# Side-chain swaps in a minibinder against an actinomycete single-stranded DNA-binding protein

The binder covers a surface made mostly of β-strands and their adjoining loops, where exposed hydrophobic side chains lie among polar and charged ones. The target is a single-stranded DNA-binding protein from Actinomycetes, possibly one domain of it.

Target sequence: MTDLITLTGLVATTPRHITTSEGLAITSFRLASSQRRYDRVQQRWIDGDTNWYTVSAFRNLAQNAATSVSKGDRVILTGRVRIRDWENTDRSGTTVEVEAESVGHDLTWGTAVYTRTTTTLSTDDSQWVPVDEPETQHESENSSAA

Starting binder, 69 residues: ELNLEELKKAVREDDNTKIADLLSKKFPGKDFDWSVMKVRNIYILIVYVYDPDKDEPNVYIYEFKEKNQ

All structures and changes in binding here come from computation, not measurement. Each round applies swaps to the running best, initially the starting binder, and is compared with it.

## Round 1: N41H + Y60M

The pair makes no real difference to predicted binding. In a binder loop, H41 hydrogen-bonds to target E22, which asparagine only brushed. In strand 3, M60 gives up tyrosine's faint contact with target E141. Neither swap is kept.

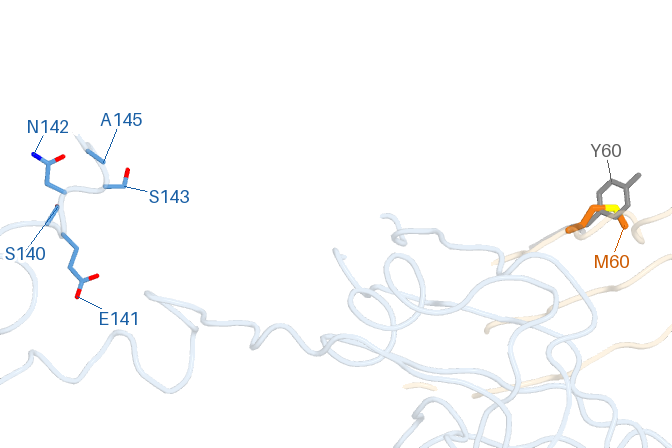
Y60M near target E141 and S143, with the old side chain gray, the new one orange and target residues blue. Each close-up shows one of several predicted models, with close polar atoms joined by dashes; the text follows the consensus of the predictions, so the two can differ.

## Round 2: Y48F

Y48F is predicted to be damaging. This strand 2 tyrosine hydrogen-bonds to target S28 and to the backbone of S28 and F29. Phenylalanine still rests against target F29 and R30 and adds T54, but forms none of those bonds, so the missing hydroxyl is the likely cause. Binder D21 also loses its bond to target N88. Y48 stays.

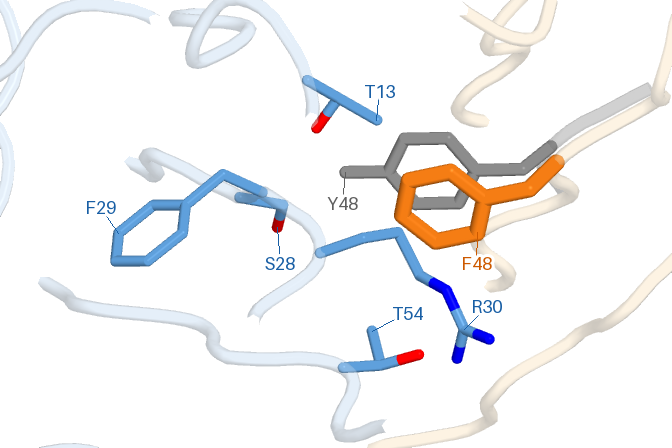
Y48F with target S28, F29, R30 and T54.

## Round 3: K30E + I46Y

This design comes out far behind in the prediction and is dropped. Loop residue E30 gains a backbone hydrogen bond to target R91. In strand 2, Y46 presses against target I26 and S28, where isoleucine only skimmed S28 and S56. Binder Y48 loses its bonds to the target backbone, so the larger ring may crowd it, though the swaps are not tested separately.

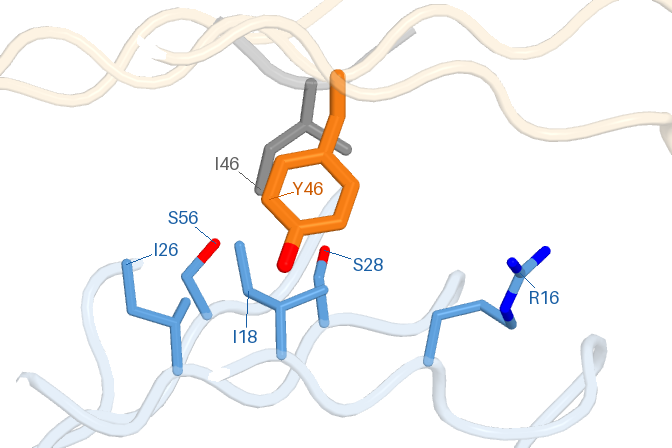
I46Y with target I26, S28 and S56.

## Round 4: S24D

S24D is predicted to be tolerated, without a gain. In helix 2, aspartate retains serine's hydrogen bond to target N88 and adds a salt bridge to target R91. The cost of taking water away from both charges may offset the pairing. S24 stays.

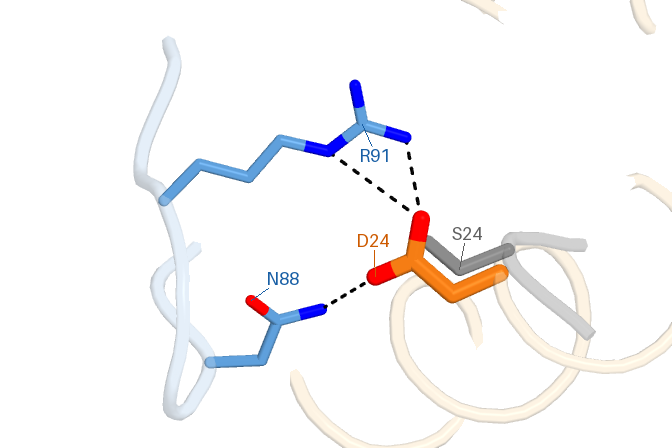
S24D with target N88 and R91.

## Round 5: D31S + W34S

The prediction puts this pair level with the running best. Loop position 31 grazes target R91 either way. In strand 1, S34 gives up tryptophan's contact with target W86 but gains a backbone hydrogen bond to target T95. Binder N16 now leans on W86, perhaps compensating. Neither swap is kept.

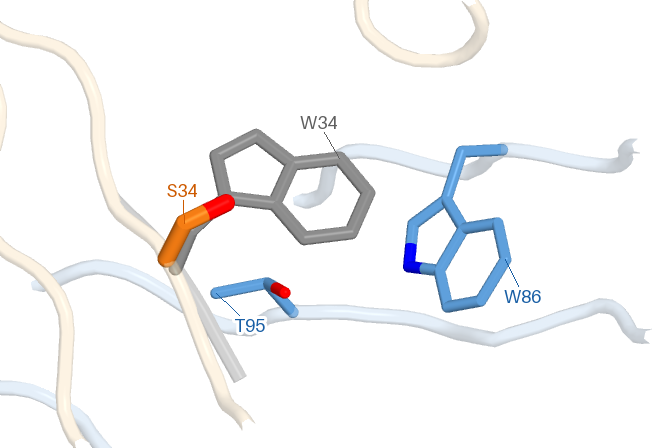
W34S with target W86 and T95.

## Round 6: T17N

T17N gives a better predicted binder and becomes the running best. Both threonine and asparagine hydrogen-bond from helix 2 to the backbone of target E87, while binder D21 loses its bond to target N88. The amide may reach the backbone at a better angle, but the contacts do not explain the gain.

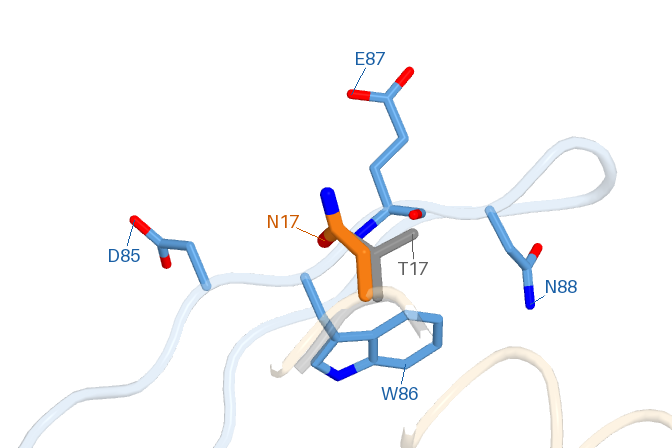
T17N beside target W86, E87 and N88.

## Round 7: D14A + D21L

Together these are predicted to be damaging, and both are discarded. Loop residue D14 forms salt bridges with target R82 and R84, which alanine cannot replace. In helix 2, L21 loses only a marginal contact with target N88. Binder N16 also loses a hydrogen bond to R84, so leaving the arginines short of partners is the likelier cost.

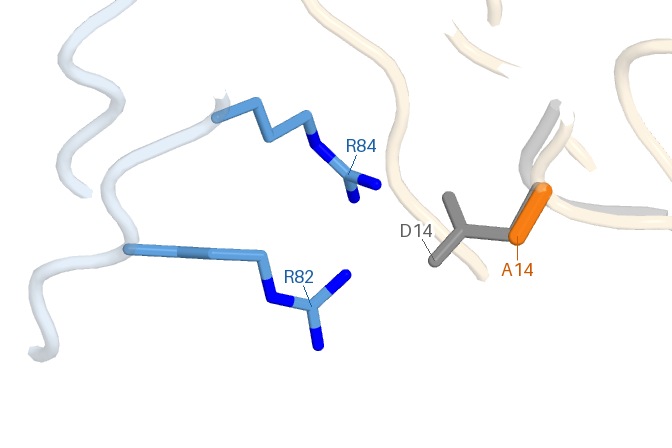
D14A with target R82 and R84.

## Round 8: D55E

Predicted binding holds steady with D55E. Either acid at this loop position only brushes target K71, so the extra length finds no new partner. D55 stays.

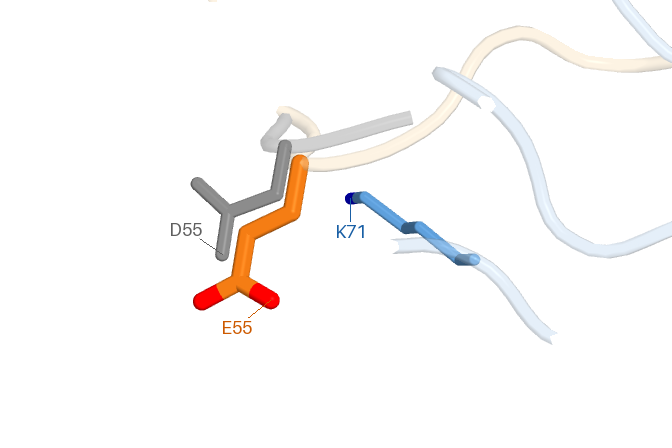
D55E near target K71.

## Round 9: N17M + K65P

The result is a poorer predicted binder, and it is set aside. Methionine in helix 2 loses the hydrogen bond to the backbone of target E87. Proline removes K65's salt bridge to target E22 and may distort strand 3, where binder V59 loses a backbone bond to target R16. Either swap could be responsible.

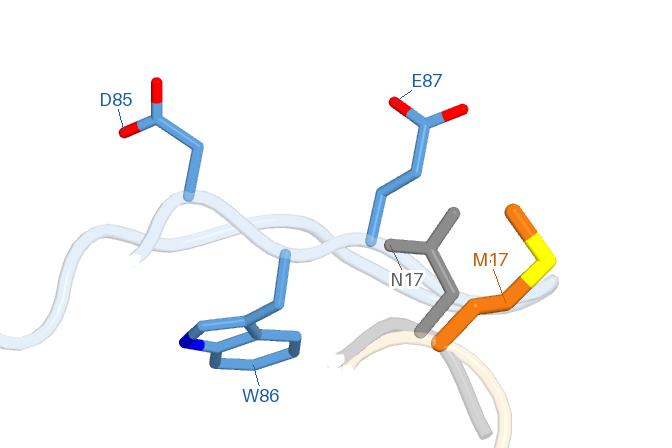
N17M with target D85, W86 and E87.

## Round 10: D14P + E63R

This pair falls behind in the prediction and is not kept. P14 loses the loop's salt bridges to target R82 and R84. In strand 3, R63 still lies against target T20 but loses glutamate's hydrogen bonds to the side chain and backbone of target S21. Both sites probably suit a carboxylate, though their contributions cannot be separated.

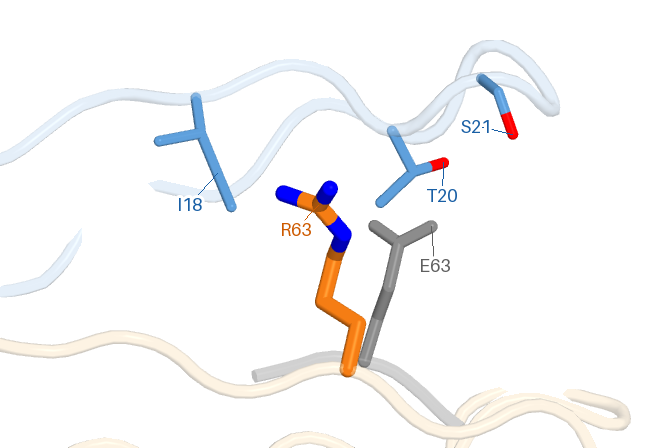
E63R with target I18, T20 and S21.

## Round 11: K67H

K67H leaves the prediction essentially unchanged and is not adopted. Neither residue in this loop has a lasting target contact. Elsewhere, binder R40 sits close to the like charge of target R59, as it also does in rounds 7 and 9.

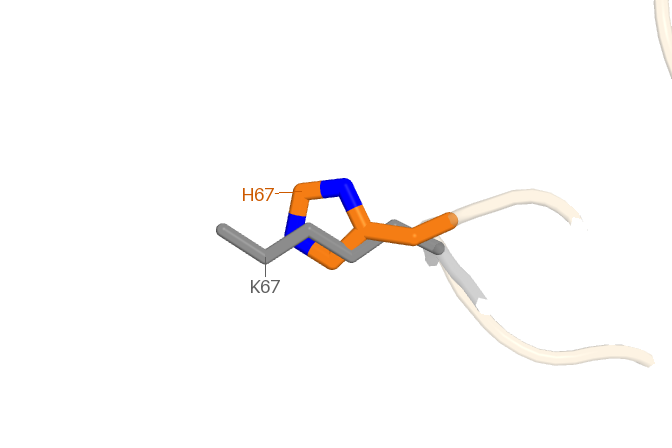
K67H, with no target residue close enough to be drawn.

## Round 12: E56P + E63N

The prediction finds these swaps damaging, and both are dropped. Loop residue E56 hydrogen-bonds to the side chain and backbone of target T14 and forms a salt bridge with target K71; proline does neither. N63 keeps contact with target T20 but, like arginine, misses S21. The lost polar bonds probably outweigh a new contact between binder I44 and target F58.

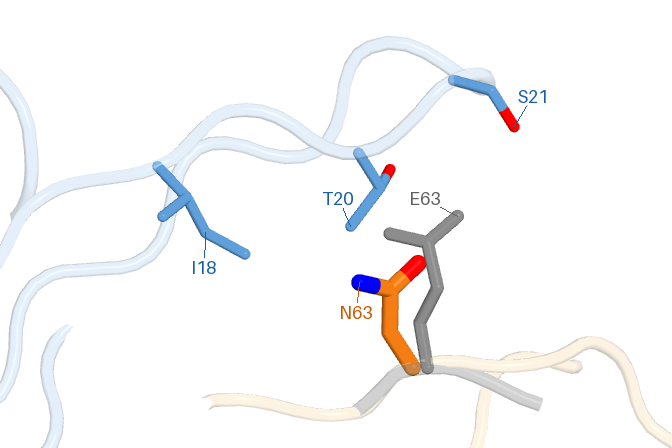
E63N with target I18, T20 and S21.

## Round 13: W34F + R40D

This pair comes out ahead in the prediction and joins T17N in the running best. F34 preserves strand 1's contact with target R84 and W86 and adds a backbone hydrogen bond to target T95. In the loop, D40 forms a salt bridge with target R59, replacing a like charge with an opposite one. Since S34 also bonded to T95 in a design that gained nothing, the charge reversal is an attractive explanation, but neither swap is isolated.

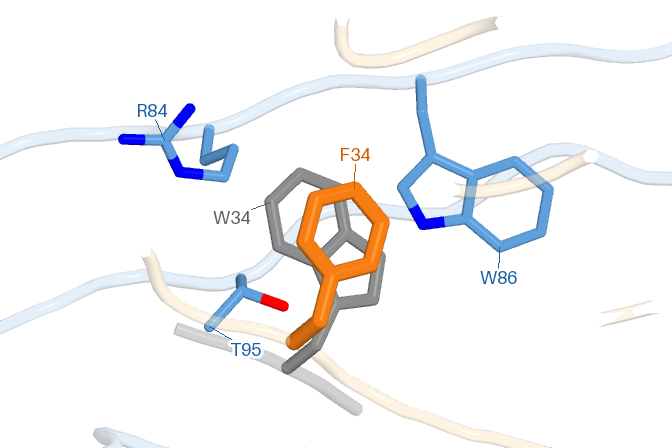
W34F with target R84, W86 and T95.

## Round 14: K26R

K26R is neutral in the prediction. This helix 2 position makes no persistent target contact with either basic side chain. K26 stays.

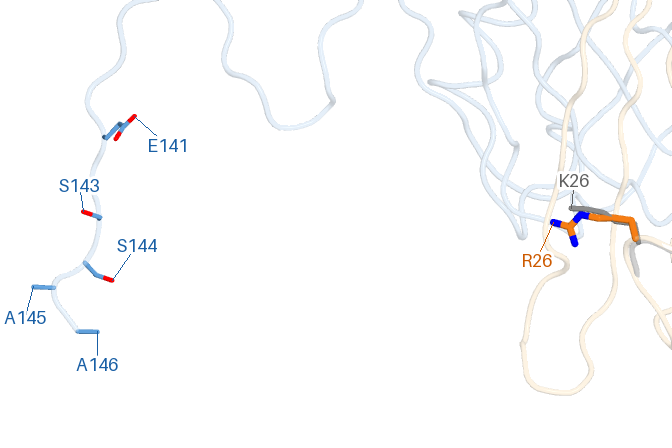
K26R near target E141, S143 and S144.

## Round 15: A20L + D40V

These swaps yield a poorer predicted binder and are discarded. In helix 2, L20 extends alanine's contact with target W86 to E87, N88 and R91, but binder F32 loses its hold on W86. V40 gives up the salt bridge to target R59. Crowding, the lost charge pair or both may account for the decline.

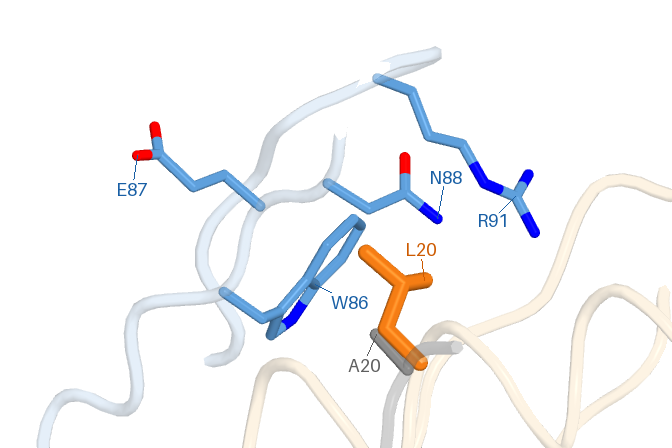
A20L with target W86, E87, N88 and R91.

## Round 16: S24D + E56D

The prediction shows a tie, so the running best stands. D24 again adds a salt bridge to target R91. D56 loses some surface contact but retains the hydrogen bonds to target T14 and the salt bridge to K71, suggesting that the carboxylate matters more here than its reach.

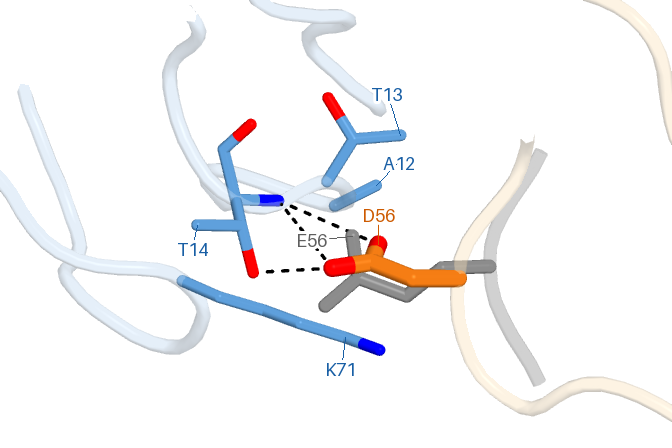
E56D with target T13, T14 and K71.

## Round 17: K30D

K30D is predicted to be tolerated but no better, and is not kept. This loop residue bonds to target R91 through its own backbone, whichever charge it carries. Tolerance of an acid here points toward I46Y as the problem in round 3, although the acid and the surrounding design both differ.

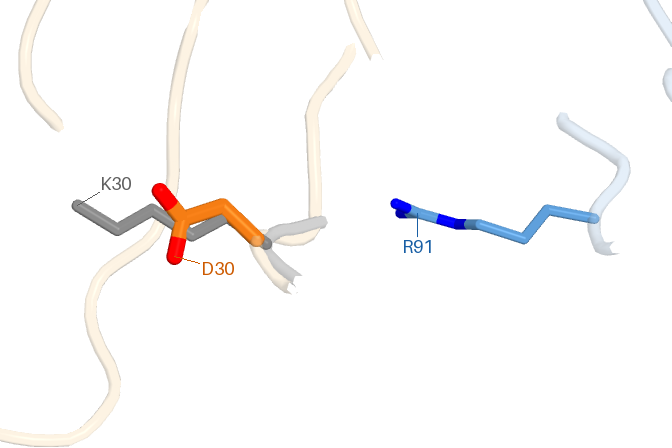
K30D with target R91.

## Round 18: A20G + S35A

The pair comes out even in the prediction and is not adopted. G20 loses most of helix residue A20's contact with target W86. In strand 1, A35 trades serine's hydrogen bond to target E97 for simple contact with T54 and E97. That hydroxyl appears dispensable.

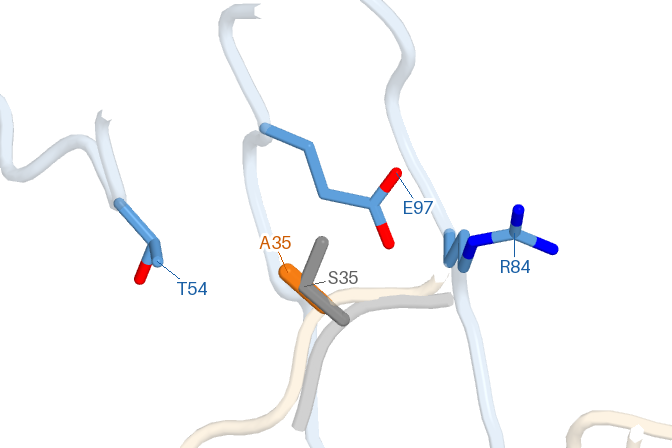
S35A with target T54, R84 and E97.

## Round 19: K26E + M37F

Predicted binding is about the same, and neither swap is kept. E26 in helix 2 stays clear of the target. In strand 1, F37 retains methionine's contacts with target F58 and E99 and adds S56 and E97, so the site seems to accept a ring without rewarding it.

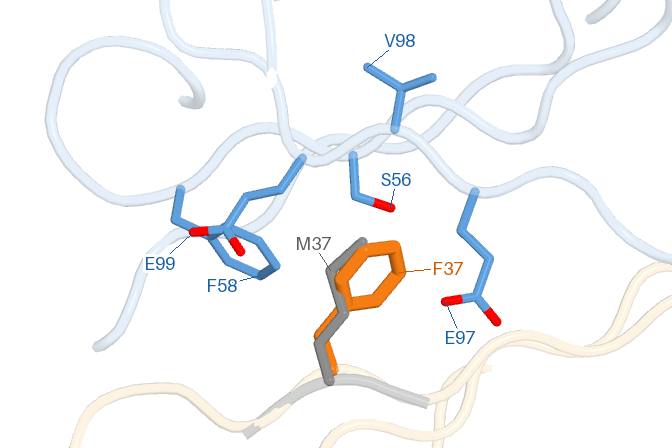
M37F with target S56, F58, E97 and E99.

## The final design

The overall best is the round 13 design, which carries T17N + W34F + R40D and is a better predicted binder than the start.

Final sequence: ELNLEELKKAVREDDNNKIADLLSKKFPGKDFDFSVMKVDNIYILIVYVYDPDKDEPNVYIYEFKEKNQ

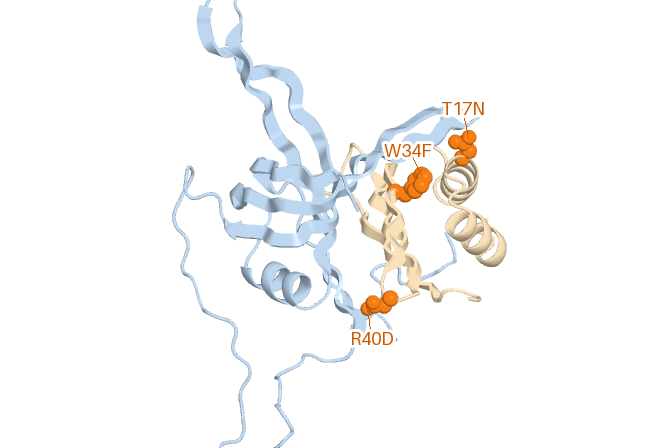
The final complex, with the target pale blue, the binder pale orange and side chains that differ from the start as orange spheres.

## What this target wants from a binder

The predictions favor well-placed polar groups along the target's strands. The clearest single-swap evidence supports tyrosine at binder position 48, bonding to target S28 and F29, and asparagine at 17, bonding to the backbone of target E87. Paired swaps also support acids at 14 for target R82 and R84, at 40 for R59, at 56 for T14 and K71, and at 63 for S21. Either acid appears to serve at 56. Binder K65 supplies the opposite charge for target E22.

The modelled hydrophobic contacts come from binder A20, F32 and F34 around target W86, and M37 and V39 at target F58, with I44 and I61 against target I26 and I18. Small residues are tolerated at 20 and 35, and positions 26, 55 and 67 show little preference among the residues tried.

The predictions argue against removing the hydroxyl at 48 and, less directly, against stripping those acids, adding bulk at 20 or 46, or placing proline at 14, 56 or 65. Extra contact alone is a poor guide, since neither the salt bridge from D24 nor the broader reach of F37 brings a predicted gain.